# Shaping a nanobody against a helix-turn-helix protein

The target is a helix-turn-helix protein from Chitinophagaceae: MARKAKQKVVIQTISDKEIDAIHLAIGKMLKERREALNATIDDFAYQVNISRSGLIRIEKGQDLTLRSLLKVVRGLGTTPEELFSAIPHKSSK

The starting nanobody, numbered sequentially along its chain, is: QVQLVESGGGLVQAGGSLRLSCAASGFTTSLPMMAWYRQAPGKEREWVAAIPDKGILLKYADSVKGRFTISRDNAKNTVYLQMNSLKPEDTAVYYCYVVYRGPYWGQGTQVTVSA

Folding the sequences together gives this model.
Amino acid sequence: MARKAKQKVVIQTISDKEIDAIHLAIGKMLKERREALNATIDDFAYQVNISRSGLIRIEKGQDLTLRSLLKVVRGLGTTPEELFSAIPHKSSK
Amino acid sequence: QVQLVESGGGLVQAGGSLRLSCAASGFTTSLPMMAWYRQAPGKEREWVAAIPDKGILLKYADSVKGRFTISRDNAKNTVYLQMNSLKPEDTAVYYCYVVYRGPYWGQGTQVTVSA
Repeated sequence: MARKAKQKVVIQTISDKEIDAIHLAIGKMLKERREALNATIDDFAYQVNISRSGLIRIEKGQDLTLRSLLKVVRGLGTTPEELFSAIPHKSSK
Repeated sequence: QVQLVESGGGLVQAGGSLRLSCAASGFTTSLPMMAWYRQAPGKEREWVAAIPDKGILLKYADSVKGRFTISRDNAKNTVYLQMNSLKPEDTAVYYCYVVYRGPYWGQGTQVTVSA
């Protein structure tokens, strides 16, 4: 078997601007979903066991940890798989 | 793209029942969390009920609790609102609403409850 010659891999990067846009999109979507459950920030943050200020920052797209995301996703009655499929992105195919 | 189509509205006498349907398309995964809103003439749109992706945690406005039931059929990508013991104050245009990549509204279905 002839081994395929090694090709140089082009490593793609993501800008801080793109990352910030994704944070804003996630925060907006999480806020809108919480509101669709008719849940206040205070009640929702308490029930999913995150700080009130932490939830506010998440919804503003400023701060998001995996731990907090998992808590919010469960509180919204959904799964990480569904959430990530719904995050706005420029995928066309 | 996401599309929501409501149906099942109509004219009904007080005490009667209607079942609204919201058929959804354009999702790449399971049907996301969905809500029903309504808007009576001269009033602001108000939240009525919500059903999450995993349908155990159902929520209702106090004004409809015990009379309305929200449910879903994932095979048909459809959410239902069963409305029993209808009252004239339930008269409104009913909208389904989803937050997927952003907010999406249906065009609405008219429900009219006569005394």

Every structure here is a computed model, and every binding outcome is a prediction drawn from it rather than a measurement.

## The CDR loops and the target's helices

We begin with P32K, P52S, L57M and K59R. The binder's Pro32 grazes target Arg33 and Glu82, its Pro52 rests on Gly77, its Leu57 brushes Gly75, and its Lys59 lies against Leu37. The modelled interaction gets weaker. No reliable pose emerges, so the cause is unclear, and the starting nanobody remains the current lead.

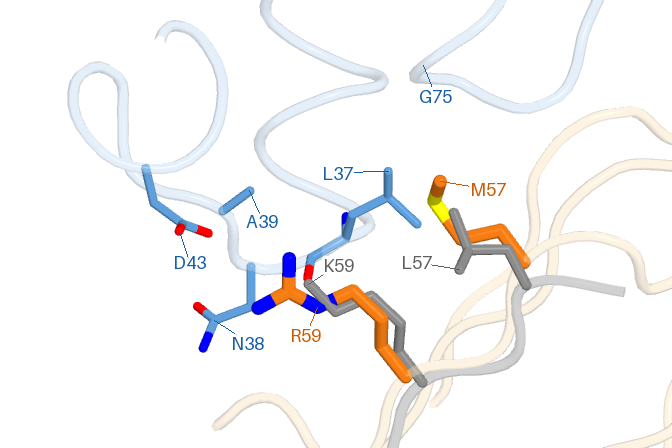
K59R and L57M near target Leu37 and Gly75, with old side chains gray, new ones orange and target residues blue. These views use one predicted model apiece and draw its polar contacts as dashes; the discussion ignores those that don't recur across predictions.

Next come P52T, D53S and G55I in CDR2, with R101W in CDR3. Binder Pro52 and Asp53 meet target Gly77, the aspartate also touching Thr78 near the like-charged Glu82. Binder Gly55 has no steady partner, while Arg101 contacts target Ala86 and Pro88.

The modelled interaction gets stronger, and all four swaps enter the current lead. The binder's Trp101 spreads over target Ala25, Ile26, Met29, Ala86, Ile87 and Pro88, hydrogen-bonding to the Ala86 backbone. Its Ile55 touches target Arg74 and takes over backbone bonding to Gly77, which Thr52 rests on and Ser53 only skims. Covering a nonpolar patch and removing a repulsion could both help, though no swap is isolated.

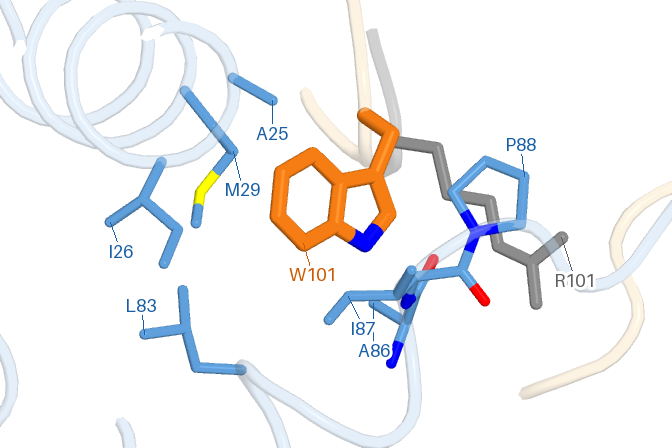
R101W beside target Ala25, Ile26, Met29, Ala86, Ile87 and Pro88.

Now take I55H, Y97H and W101I. Binder Ile55 holds target Gly77, Tyr97 leans on target Ala36, and Trp101 covers the nonpolar patch. By the model, this design is far less likely to bind. Its placement is uncertain, but isoleucine offers neither tryptophan's broad ring nor its side-chain hydrogen-bond donor.

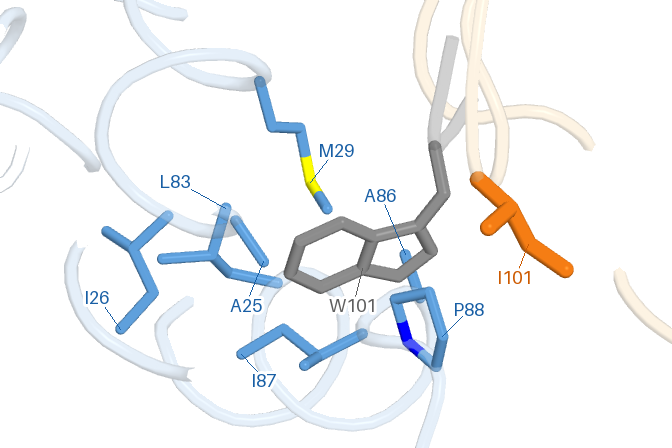
W101I amid target Met29, Ala86, Ile87 and Pro88.

P32L, T52I, S53F and P103R replace binder residues touching, respectively, target Arg33 and Glu82, Gly77, Gly77 again (lightly), and Glu32. The predicted interaction weakens sharply, with no dependable pose. Every replacement is larger, so crowding is one possibility.

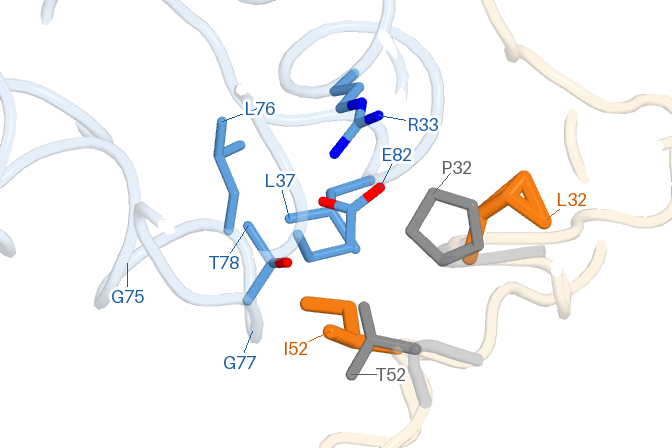
P32L and T52I overlaid on the earlier pose, near target Arg33, Gly77 and Glu82.

Within CDR3 we have V99S, Y100P and W101I. Binder Val99 sits against target Glu32 and Arg33; Tyr100 touches Ala86 and bonds through its backbone to Arg33; Trp101 spans the patch around Met29. Binding becomes much less likely in the model, which cannot settle on a pose. Smaller side chains and a proline-constrained backbone may both contribute.

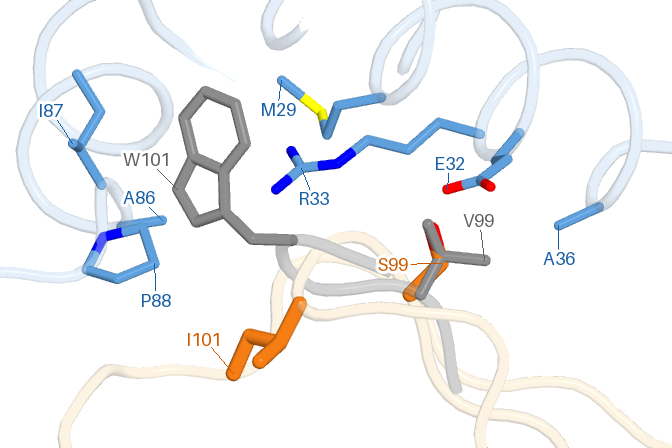
W101I and V99S overlaid on the earlier pose, near target Met29, Glu32 and Pro88.

Consider S53G, L57G and Y100F. Binder Ser53 and Leu57 just reach target Gly77 and Gly75, while Tyr100 meets Arg33 and Ala86. The result is a much weaker modelled interaction. There is no trustworthy pose to inspect, though the added glycines might loosen CDR2.

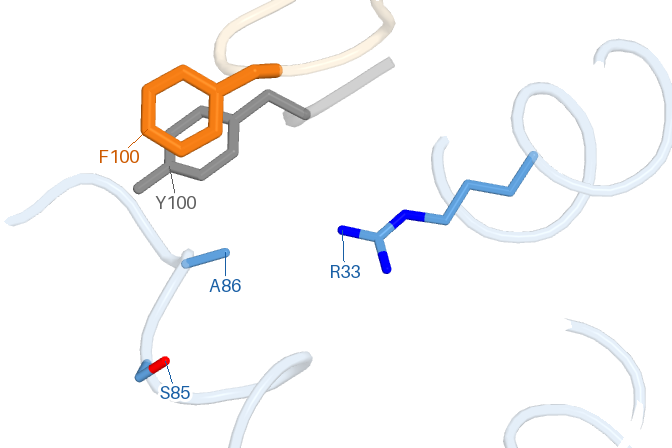
Y100F overlaid on the earlier pose, near target Arg33, Ser85 and Ala86.

## CDR2 and its neighbours at the Gly77 loop

I55R comes alone, replacing the binder isoleucine that lies against target Arg74 and Gly77 and pairs with the latter's backbone. The modelled interaction gets weaker. Binder Arg55 finds no steady contact, perhaps because a long, positively charged chain fits poorly beside the target's own arginine.

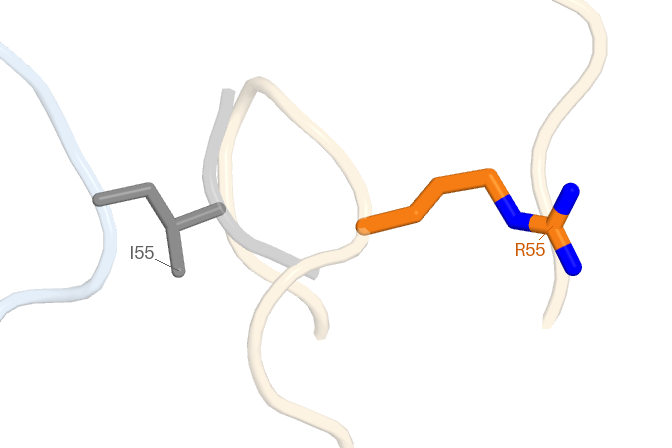
I55R with the old binder laid onto the new pose, and no target residue close enough to draw.

In P32D, I55V and V99I, the outgoing proline touches target Arg33 and Glu82, the isoleucine Arg74 and Gly77, and the valine Glu32 and Arg33. The model finds this design far less likely to bind and cannot place it reliably. An aspartate near target Glu82 might be repelled, but any of the swaps could be responsible.

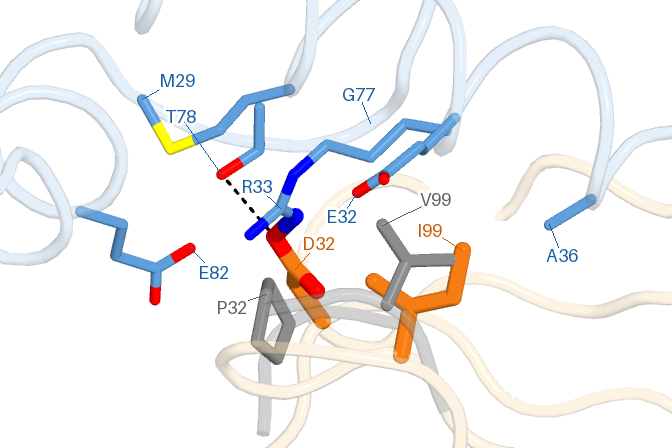
P32D and V99I near target Glu32, Arg33 and Glu82.

T52V exchanges a hydroxyl for a methyl group where binder Thr52 rests on target Gly77. The modelled interaction becomes much weaker, and no convincing pose remains. The side chains are nearly the same shape, so the hydroxyl may support this version of the loop, although the contacts don't show how.

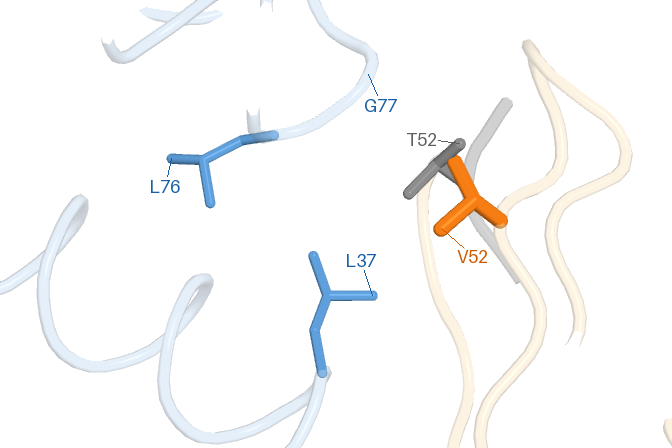
T52V beside target Leu37, Leu76 and Gly77.

What about K54A, I55V and Y100K? Binder Lys54 contacts target Thr78 and Glu82, Ile55 meets Arg74 and Gly77, and Tyr100 meets Arg33 and Ala86. This design is less likely to bind, by the model. Its pose is unresolved, though trimming adjacent CDR2 side chains may cost packing.

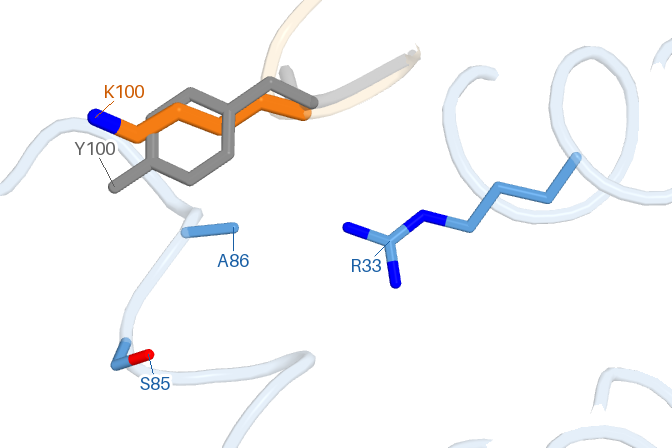
Y100K near target Arg33, Ser85 and Ala86.

Then come P32I, I55R and Y100R, at binder positions facing target Arg33 and Glu82, Arg74 and Gly77, and Arg33 and Ala86, respectively. Predicted binding weakens greatly, without a credible pose. I55R is already unfavorable alone, and another arginine near target Arg33 could add repulsion.

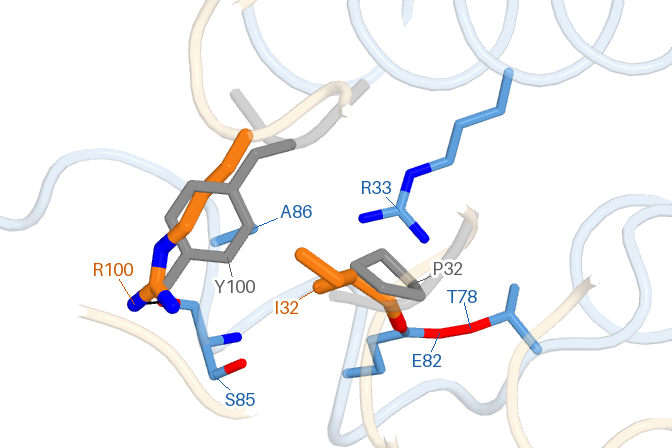
Y100R and P32I near target Arg33, Glu82 and Ala86.

## Around the target's Glu32-to-Leu37 stretch

Y97K, Y100M, G102Y and P103Y all fall in CDR3. Binder Tyr97 touches target Ala36, Tyr100 meets Arg33 and Ala86, Gly102 skims Glu32, and Pro103 rests on it. The modelled interaction weakens. The new Lys97 and Tyr102 lack steady partners, while Met100 and Tyr103 only graze the target. Binder Trp101 loses its hydrogen bond and Pro32 its packing, suggesting that the loops sit differently.

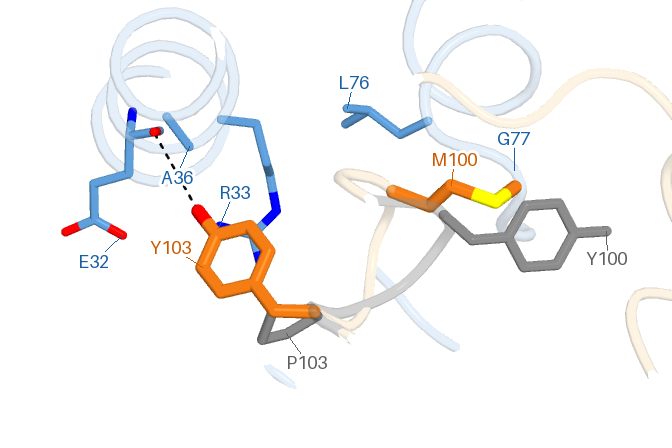
Y100M and P103Y near target Glu32 and Arg33, with the old binder laid onto the new pose.

We turn to S30R, K54P and Y100D. Binder Ser30 has no steady contact, Lys54 touches target Thr78 and Glu82, and Tyr100 reaches Arg33 and Ala86. This design is more likely to bind, by the model, and becomes the current lead. Binder Pro54 keeps target Thr78, while Arg30 and Asp100 have no lasting partners. The contacts don't explain the gain, though proline may stiffen CDR2 helpfully.

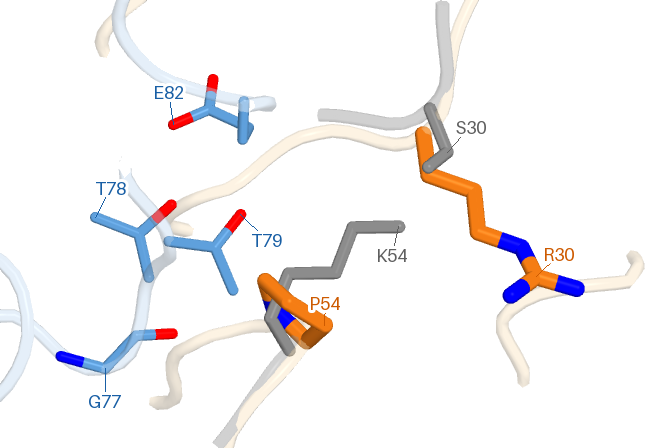
K54P and S30R near target Gly77, Thr78 and Glu82.

With T52Q, P54A and K59W, we change binder Thr52 against target Leu76 and Gly77, Pro54 against Thr78, and Lys59, which touches Leu37 and bonds to its backbone. The modelled interaction is far weaker. The pose is uncertain, but added bulk, a looser loop or the loss of lysine's amine could each matter.

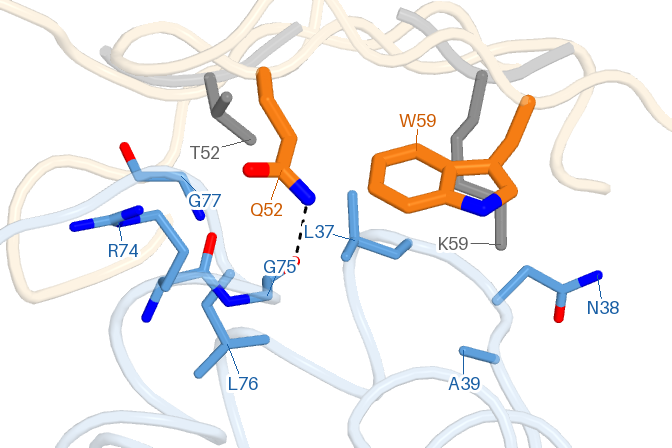
T52Q and K59W near target Leu37, Leu76 and Gly77.

Next are A50G, S53I, V99I and G102S. Binder Ala50 touches target Leu37, and Val99 touches Glu32; Ser53 skims Gly77 and Thr78, and Gly102 skims Lys28 and Glu32. Modelled binding becomes much less likely, with no settled pose. These modest changes may disturb a close fit, but we cannot say which does.

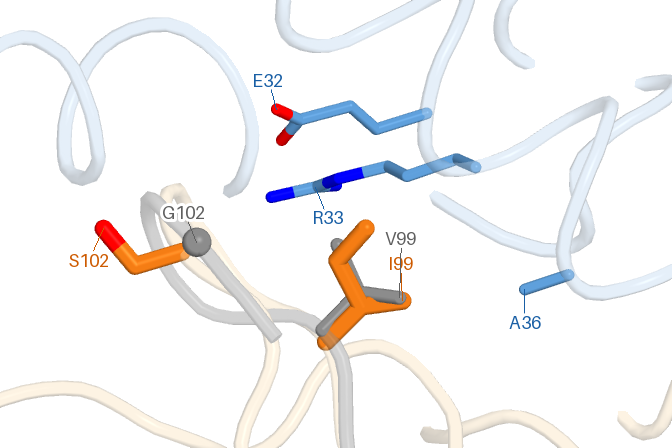
V99I and G102S overlaid on the earlier pose, near target Glu32, Arg33 and Ala36.

M33V shortens the CDR1 side chain lying against target Arg33 and Leu37. The modelled interaction gets stronger, and the swap joins the current lead. Binder Val33 now touches target Arg33 and Ala36. Elsewhere, binder Gly102 gains a backbone hydrogen bond to target Glu32, Trp101 trades packing on Ala86 for Lys28, and Lys59 stops packing against Leu37. The compact valine may let the helix seat better.

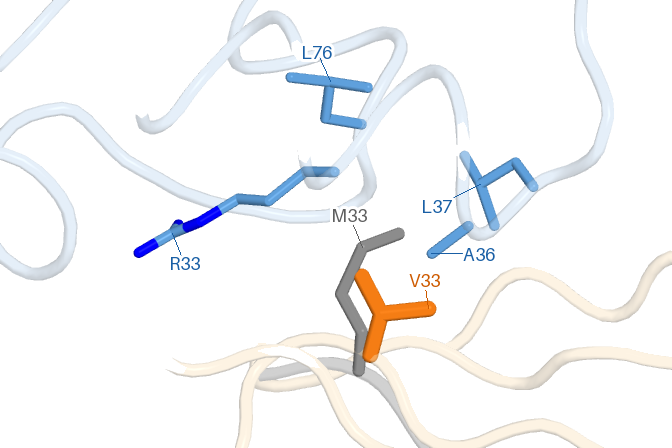
M33V among target Arg33, Ala36, Leu37 and Leu76.

## The CDR2 tip and the Met29 patch

I56G removes a binder side chain with no steady target contact. By the model, binding is now far less likely. Binder Gly56 brushes target Gly77 and Ile55 gains Thr78, but Thr52 loses Leu76. The isoleucine probably helps hold the loop's shape.

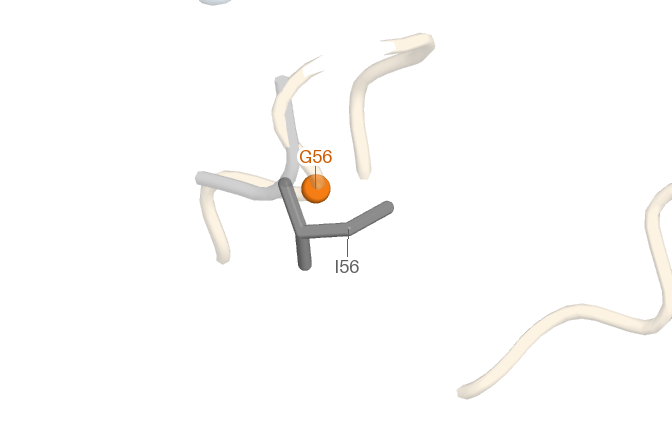
I56G, with no target residue near enough to draw.

Take T52V, I55N and W101F together. Binder Thr52 touches target Leu37, Leu76 and Gly77; Ile55 pairs with the Gly77 backbone; Trp101 covers Ala25, Lys28, Met29 and Pro88 and bonds to Ala86. The modelled interaction gets much weaker. Binder Val52 keeps only target Gly77, Phe101 only Ala86, and Asn55 nothing steady. Binder Arg30 gains a salt bridge to target Glu82, apparently too little to offset the lost packing, and T52V alone was already costly in an earlier lead.

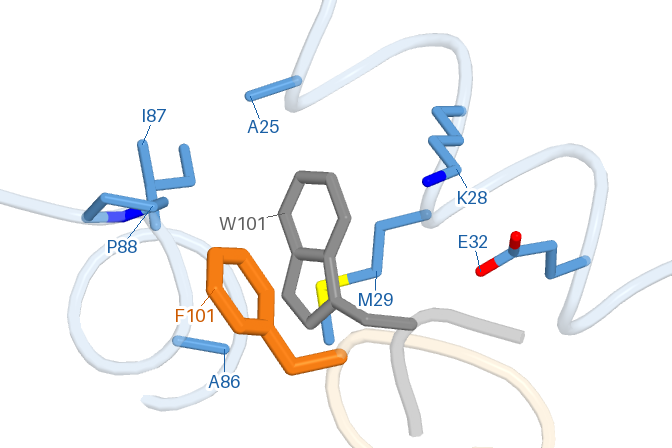
W101F beside target Ala25, Met29, Ala86 and Pro88.

## What the target wants

The best design carries S30R, M33V, P52T, D53S, K54P, G55I, Y100D and R101W. It has a confidently modelled interface and is predicted to be far more likely to bind than the start.

Its sequence is: QVQLVESGGGLVQAGGSLRLSCAASGFTTRLPVMAWYRQAPGKEREWVAAITSPIILLKYADSVKGRFTISRDNAKNTVYLQMNSLKPEDTAVYYCYVVDWGPYWGQGTQVTVSA

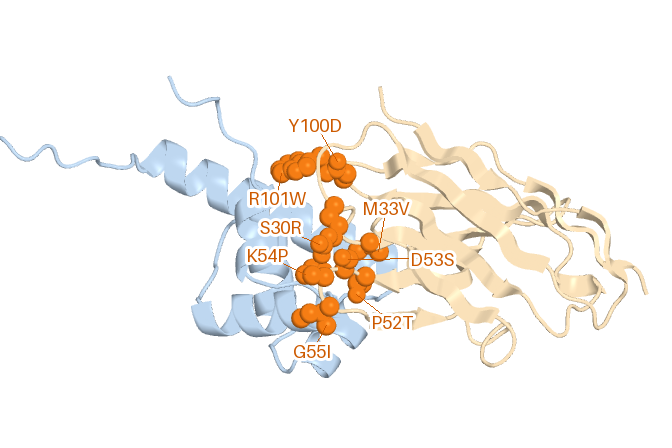
The whole final complex, with the target pale blue, the binder pale orange and the changed side chains as orange spheres.

The predictions favor a broad ring with a hydrogen-bond donor at binder position 101: tryptophan covers target Ala25, Lys28, Met29 and Pro88 and bonds to the Ala86 backbone, though it is never tested alone. Along the target's Glu32-to-Leu37 stretch, they favor compact binder residues, namely Pro32, Val33, Ala50, Val99 and Gly102. Beside these, binder Tyr97 and framework Trp47 supply aromatic packing, with Trp47 also bonding to the backbone of target Ala36.

Around target Gly77, the model prefers a well-supported CDR2: small, polar Thr52, rigid Pro54, nonpolar Ile55 with its backbone hydrogen bond, and Leu57 against target Leu76 and Gly77. Binder position 100 needs no steady contact.

The clearest things to avoid, on these predictions, are valine at binder position 52, arginine at 55 and glycine at 56, where even a side chain with no steady hold on the target appears to matter.